# Tuning a minibinder against ribonuclease PH

The target is ribonuclease PH from Parasynechococcus marenigrum.

Target sequence: MPAPTPKRADGRGATELRPFSVDWDPMSFALSSLIVRTGRTAVLCSVSLEEDVPRWRRGNGCGWLSAEYRLLPGSTPQRQSRELMKLSGRTQEIQRLIGRSLRAVLDMDALGERTLLIDCDVIQADAGTRTASITGAWIALRRACDLLRSQGVLTQDPIRQQLAAVSVGLIDGTPLLDLDYSEDSRADVDLNVVTAGDGRLLELQGTAEQAPFSRSELDAMLNLAESGLQELMQGQRHALATAAGSAIS

Starting binder: RREYRRYFRERFYAFFLRYFRRFRKRARREGLTDRREIVRRFFAELRRLGSYNEDLAEQIPRIERLFLAAS

Co-folded model of the target and the binder:
Amino acid sequence: MPAPTPKRADGRGATELRPFSVDWDPMSFALSSLIVRTGRTAVLCSVSLEEDVPRWRRGNGCGWLSAEYRLLPGSTPQRQSRELMKLSGRTQEIQRLIGRSLRAVLDMDALGERTLLIDCDVIQADAGTRTASITGAWIALRRACDLLRSQGVLTQDPIRQQLAAVSVGLIDGTPLLDLDYSEDSRADVDLNVVTAGDGRLLELQGTAEQAPFSRSELDAMLNLAESGLQELMQGQRHALATAAGSAIS
Amino acid sequence: RREYRRYFRERFYAFFLRYFRRFRKRARREGLTDRREIVRRFFAELRRLGSYNEDLAEQIPRIERLFLAAS
């Protein structure tokens, strides 16, 4: 008889994602923009294009993608000066993860000597801001590249695969999918998983905050993440289909 | 406390400035060179973001005035 599933404050089962949605085009002047929501976490994701590359990339016909990640003031549940001072190092780590993950599914030759600028601005933080940022930024990037192709700016599709990210926590020995802040703050382990559309891992970041974890616990968390990521990728495809439908009215 | 308030103000200003630079670049390509009009159009576009964050909504008119005053 398996152990009972721990109760979650929002009533979710252990394998259940938070509600996922996308609000399109909050900034009409961006090439692509959206607010991705996962539970109460909300991130503004936007894509801009520069017709140039950094100097170190010039001359090879290859493009680039860079990401910035920021917490807006008032986005966190508690406002304390010391906690906000710590965020600068963490935000740099997160923006590097976002950039790496997105670049891993891009064909830089297909982009040409252009740079895609990704901005992820956290409007409301309730845990999972880095995974929401990756998942939402990919949606914005897909829309931006489709637009650039329809305009004839790009002749090839630079996106090789879908990309999504999710967190899994280990709480009192039980893996729980997609932690909110109350869960994240007390989790023994927080694991962030980034996969491509073919199911292969791109990034795996784990932190044992309260206690170490075993290989079998890692496998359980990865299995949970895999099912959550399949569902998130369906959500990404639905958000993109809805944007195409909104052009009809 | 003073460090928190300075950090808080810097983050709002940086947020607006990052997007303003991109908006201005586009506006200039389209032939609009009047900085005050560019600023007004930028903040008109951004007012929708105020519905997502109370602190942002409060700051929009304050930062707009700073942008209008800048030379």

However plausible they look, all structures and binding effects here are computed, not measured.

## Around the target's Phe29

The mutant Y4F+Y19F+R26E+L46T is predicted to weaken binding greatly, so the starting design remains the reference, the best design so far. The swaps remove the binder's Tyr19 hydroxyl, which hydrogen-bonds to target Ser46 and Asp121, and replace two side chains that meet target Phe29. No reliable bound structure emerges, so the damage cannot be traced to one swap.

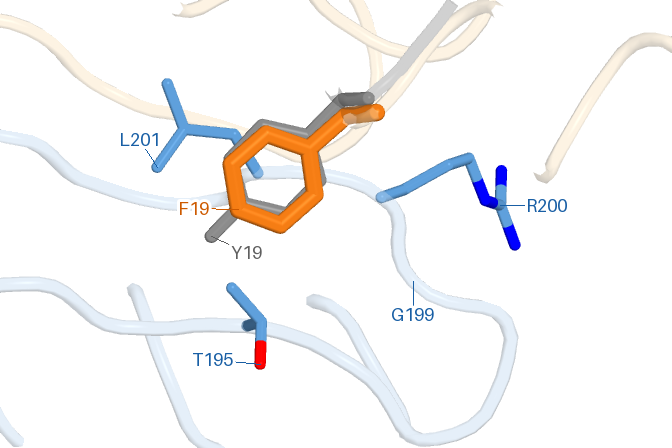
Y19F, with the old binder overlaid on the new pose, showing the old side chain in gray, the new in orange, and target Thr195, Gly199, Arg200 and Leu201 in blue. In every panel, a dashed line is a polar contact in that particular model; the text counts only contacts that most of the models share.

With R22L+L46M, predicted affinity rises sharply, and this mutant becomes the reference. Binder position 22 trades a salt bridge with target Asp119 for packing against target Phe29, while the new Met46 keeps leucine's contacts with target Met27 and Phe29. Enclosing the aromatic ring in nonpolar side chains may be worth more than the lost charge pair.

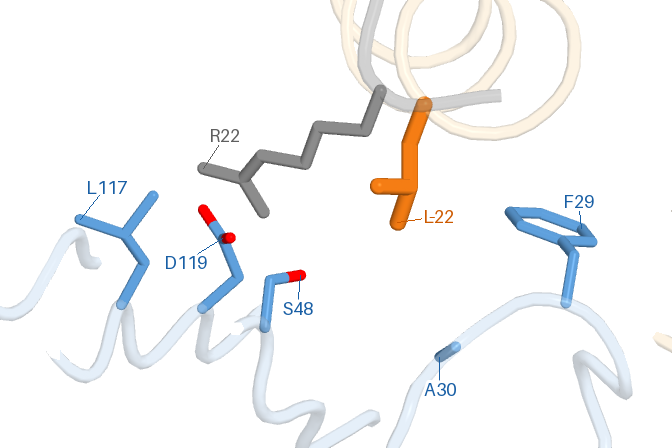
R22L beside target Phe29, Leu117 and Asp119.

Y4K+Y7M+R11V+F15V reduces predicted binding and is dropped. On the binder, Val15 cannot reach target Leu44 and Asp121 as phenylalanine does, and Val11 lacks arginine's hydrogen bond to the backbone of target Leu71. Valine is also a poor helix former, which may add to the cost.

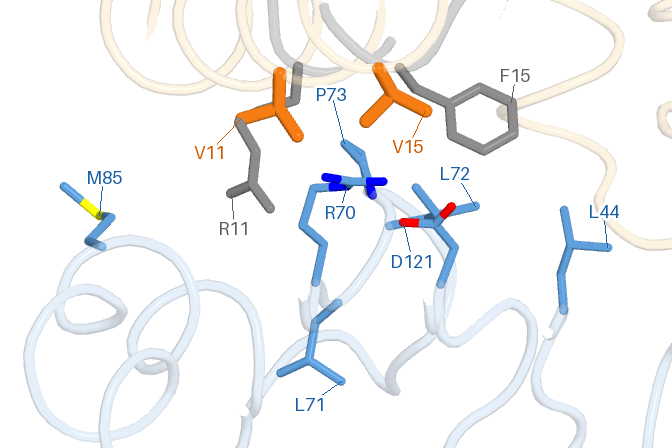
F15V and R11V near target Leu44, Leu71, Leu72 and Pro73.

Y4E+Y7F+E45L is computed to be favorable, and all three swaps carry forward. The binder's Leu45 gives up glutamate's hydrogen bonds to target Ser28 but stays against Phe29, plausibly a better match for that ring. Binder Phe7 rests on target Leu84, while Glu4 makes little contact. Their separate contributions are unknown.

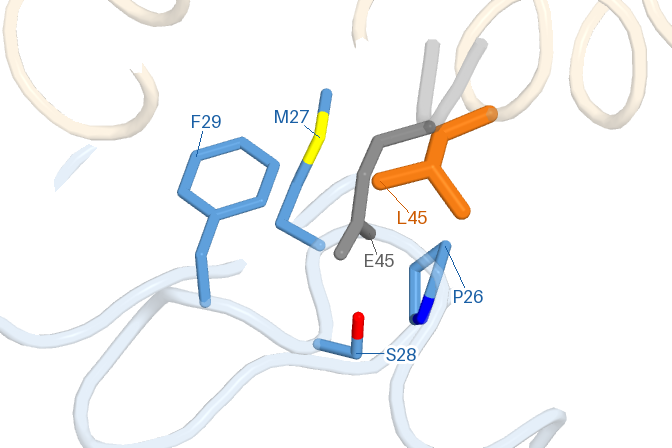
E45L beside target Ser28 and Phe29.

## The target's strands and Pro73 loop

Predicted affinity falls with Y19F+L56F, so the reference stands. Without its hydroxyl, binder residue 19 loses the hydrogen bonds to target Ser46 and Asp121. The binder docks differently, with both new rings against target Leu72, which suggests that the hydroxyl helps set its position.

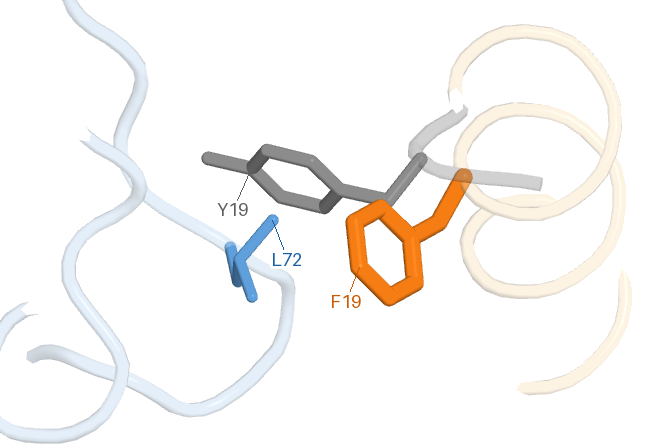
Y19F near target Leu72, with the old binder overlaid on the new pose.

R6E+F12Y+P61A leaves predicted binding essentially unchanged and is not kept. The binder's Tyr12 stays on target Pro73 and adds a hydrogen bond to the neighboring Gly74 backbone, but bonds from binder Arg11 and Asn53 to that stretch disappear, perhaps cancelling the gain. The other swapped positions make no lasting contact.

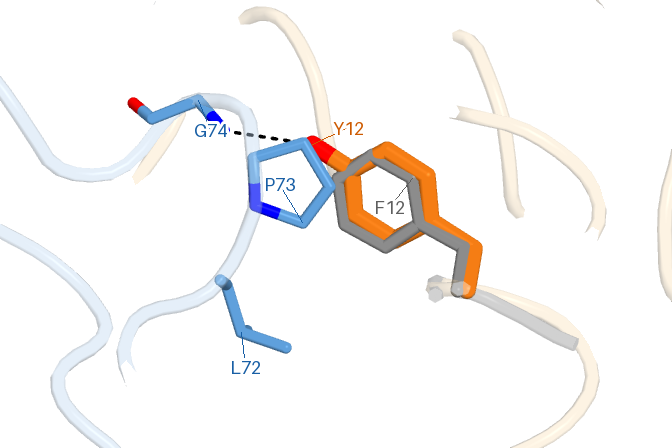
F12Y beside target Leu72, Pro73 and Gly74.

F12G+N53L is also computed to be about neutral, and the reference stays. Binder Gly12 only grazes target Pro73, and in a shifted pose, binder Leu53 replaces asparagine's hydrogen bonds with packing on target Leu72 and Ile123. Either the ring at position 12 is dispensable or the new contacts compensate.

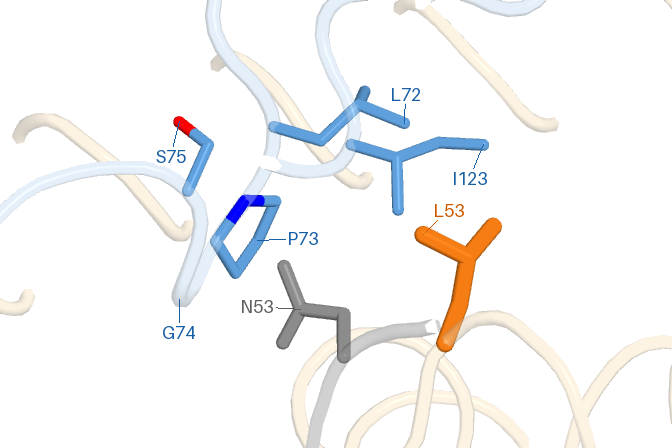
N53L near target Leu72, Pro73 and Ile123.

E4F+F7Y+Y13F+Y19F is predicted to weaken binding and is set aside. Although the binder's Phe4 finds target Gln78 and Ser81, its Tyr7 has no stable partner. Its Phe19 again leaves the tyrosine's site for target Leu72, adding to the suspicion that the hydroxyl matters.

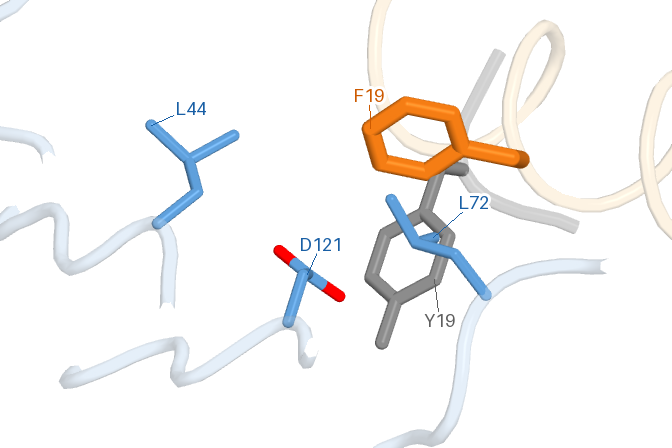
Y19F near target Leu44, Leu72 and Asp121, with the old binder overlaid on the new pose.

For F15L+D55H, predicted affinity falls steeply, and neither swap is kept. The binder's Phe15 lies against target Leu44, Leu72 and Asp121, whereas leucine hardly reaches the surface. Binder His55 also forfeits aspartate's salt bridge with target Arg79. Both losses may count, though the earlier valine result also fits a need for bulk at position 15.

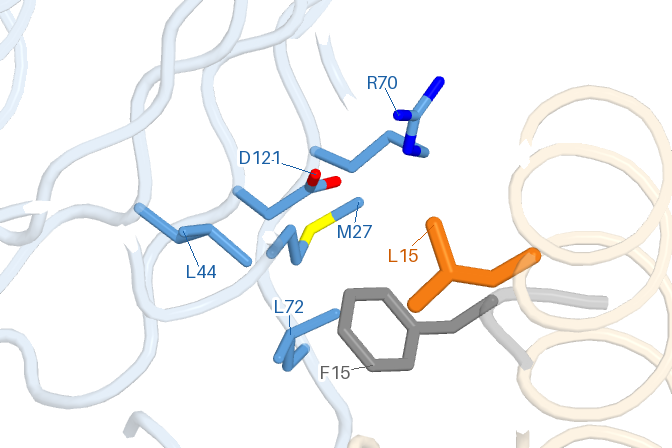
F15L near target Leu44, Arg70, Leu72 and Asp121.

F12V+M46Q is computed to be highly unfavorable and is discarded. There is no trustworthy pose to read contacts from. Since binder position 12 tolerates glycine in an earlier mutant, the likelier cause is polar glutamine replacing a methionine that sits against the target's nonpolar Met27 and Phe29.

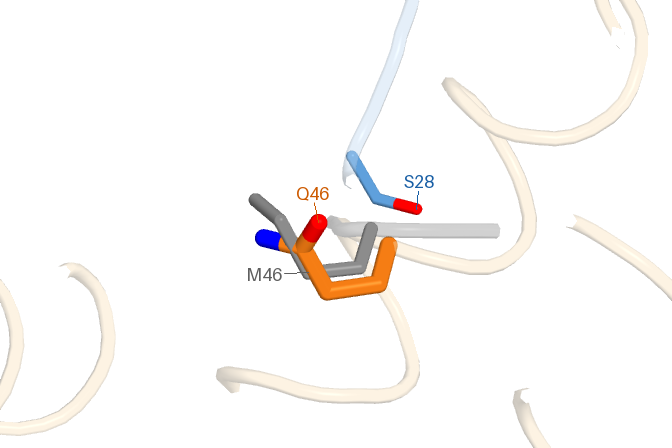
M46Q near target Ser28, with the old binder overlaid on the new pose.

Predicted binding is improved by R2D+R11N+F12Y+L22M, which becomes the reference. Binder Tyr12 hydrogen-bonds to the backbone of target Gly74, and binder Asn53 gains bonds to target Gly74 and Gln124. The new Asn11 and Met22 keep contact with target Pro73 and Phe29 respectively, while Asp2 has no steady partner. F12Y also appears in a neutral mutant, so it may need help, perhaps from removing the positive charge of binder Arg11 near target Arg70.

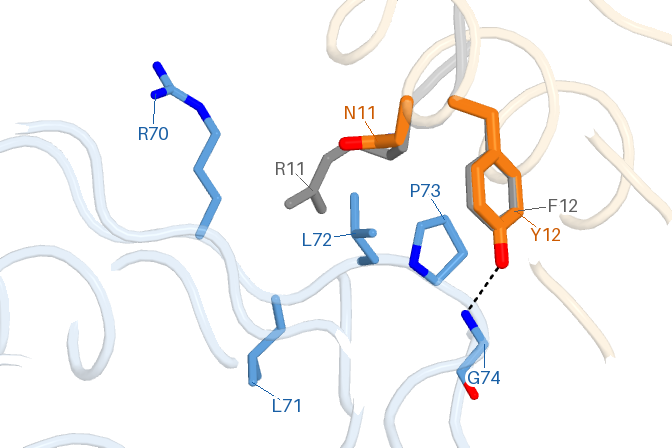
R11N and F12Y beside target Arg70, Leu71, Pro73 and Gly74.

Y19V+F23Y+M46W greatly reduces predicted binding and is rejected. Binder Val19 keeps only target Met27 from tyrosine's set of partners. In a different docking arrangement, binder Tyr23 still meets target Phe29, but the bulky Trp46 lands on target Ile35 and Ile123. Lost hydrogen bonds and crowding could both contribute.

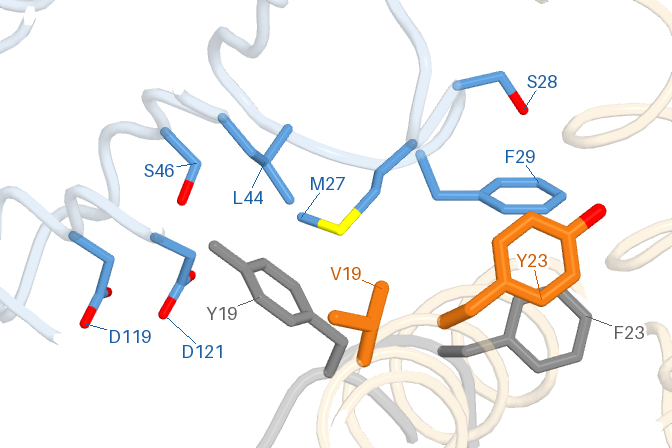
Y19V and F23Y near target Met27, Phe29, Ser46 and Asp121.

Y12A+Y19N+R26A is likewise far inferior by the score, leaving the reference in place. Binder Asn19 is polar but apparently too short to bond with target Ser46 and Asp121. The alanines also give up hydrogen bonds to the target backbone at Gly74 and Ser28, and the binder shifts.

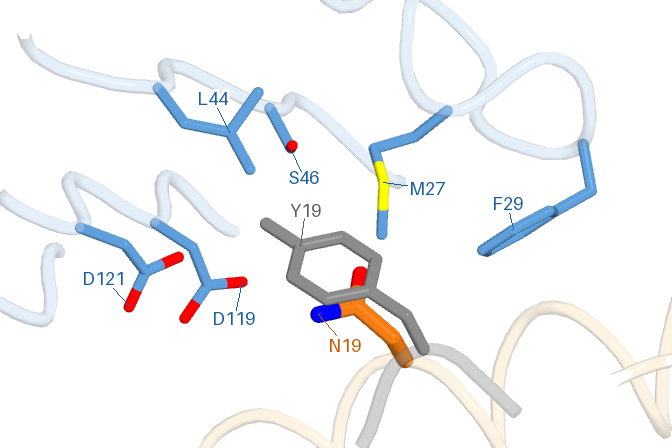
Y19N near target Met27, Phe29, Ser46 and Asp121.

## Along the edges of the interface

With E4Y+L56M, predicted affinity falls, and the reference holds. Binder Tyr4 gains a hydrogen bond to target Arg79 and packs broadly nearby. Yet binder Met56 only brushes target Leu72, and binder Asn53 loses its bonds to target Gly74 and Gln124. Extra contact at the edge does not seem to repay these losses.

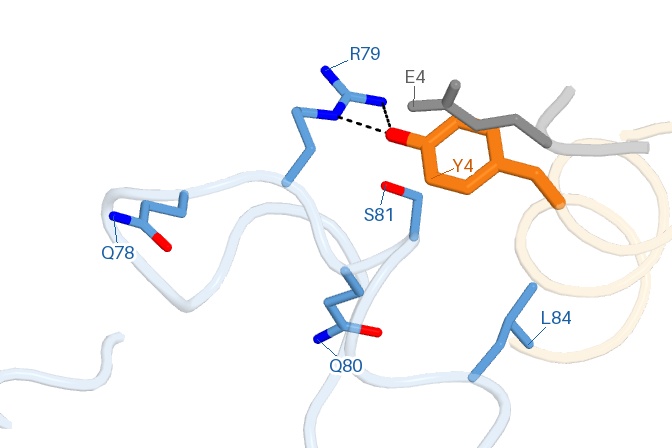
E4Y beside target Arg79, Gln80, Ser81 and Leu84.

Y12I+R18E+F23I makes little difference to predicted binding and is not adopted. Replacing binder Arg18 removes a salt bridge with target Asp121 but also a like-charge encounter with target Arg70, effects that may offset each other. Binder Ile23 still covers target Phe29. The contacts do not explain why looser packing on target Pro73 costs so little.

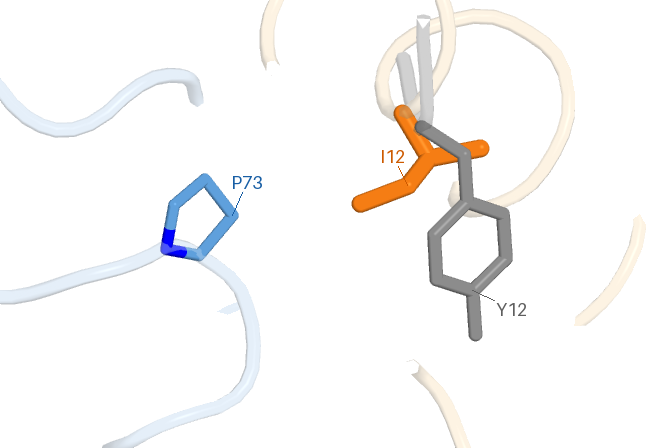
Y12I near target Pro73, with the old binder overlaid on the new pose.

E4Y+R26A+D55E+L56F is computed to be slightly unfavorable and is not kept. Binder Ala26 loses the hydrogen bond to target Ser28, and the pose shifts, while the new Glu55 and Phe56 retain contact with target Gly74 and Leu72. Binder Tyr4 again adds packing without an overall gain. The mild penalty suggests that position 19, more than R26A or L56F, drives the earlier losses involving those swaps.

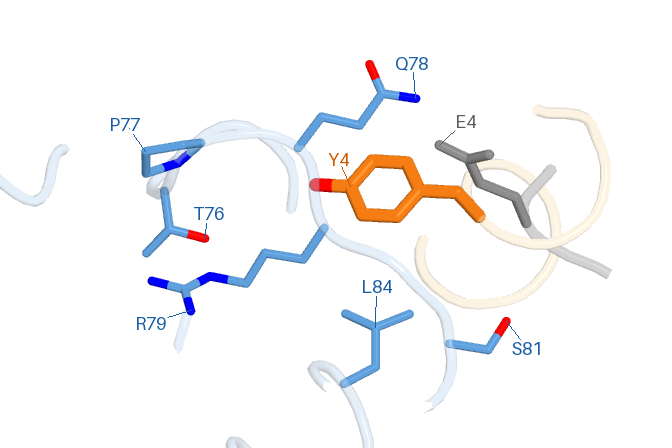
E4Y beside target Gln78, Arg79 and Leu84.

## What this target wants from a binder

The best design overall carries R2D+Y4E+Y7F+R11N+F12Y+R22M+E45L+L46M. Its predicted binding is greatly improved over the start, and its interface is modelled with confidence.

Final binder: RDEERRFFRENYYAFFLRYFRMFRKRARREGLTDRREIVRRFFALMRRLGSYNEDLAEQIPRIERLFLAAS

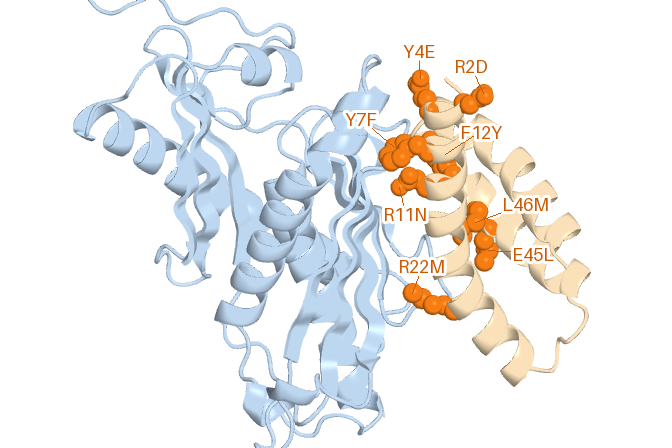
The final complex, with the target in pale blue, the binder in pale orange, and side chains that differ from the start as orange spheres.

Because swaps always come in groups, the preferences of single positions are inferences. The predictions most consistently favor tyrosine at binder position 19, whose ring packs among target Met27, Phe29 and Leu44 while its hydroxyl bonds to target Ser46 and Asp121. Beside it, they favor phenylalanine at 15, large enough to span target Leu44 and Leu72.

Around target Phe29, they favor a nonpolar collar: leucine or methionine at binder position 22, leucine at 45 and methionine at 46, supported by binder Phe23 and Phe42. The target's Pro73 loop is more forgiving. Binder Tyr12 and Asn53 hydrogen-bond to its backbone, but neither appears essential.

The predictions argue against removing the hydroxyl at binder position 19, shrinking 15 or 19, putting a polar or very bulky side chain at 46, and relying on an aromatic ring at 4 to make up for losses nearer the center.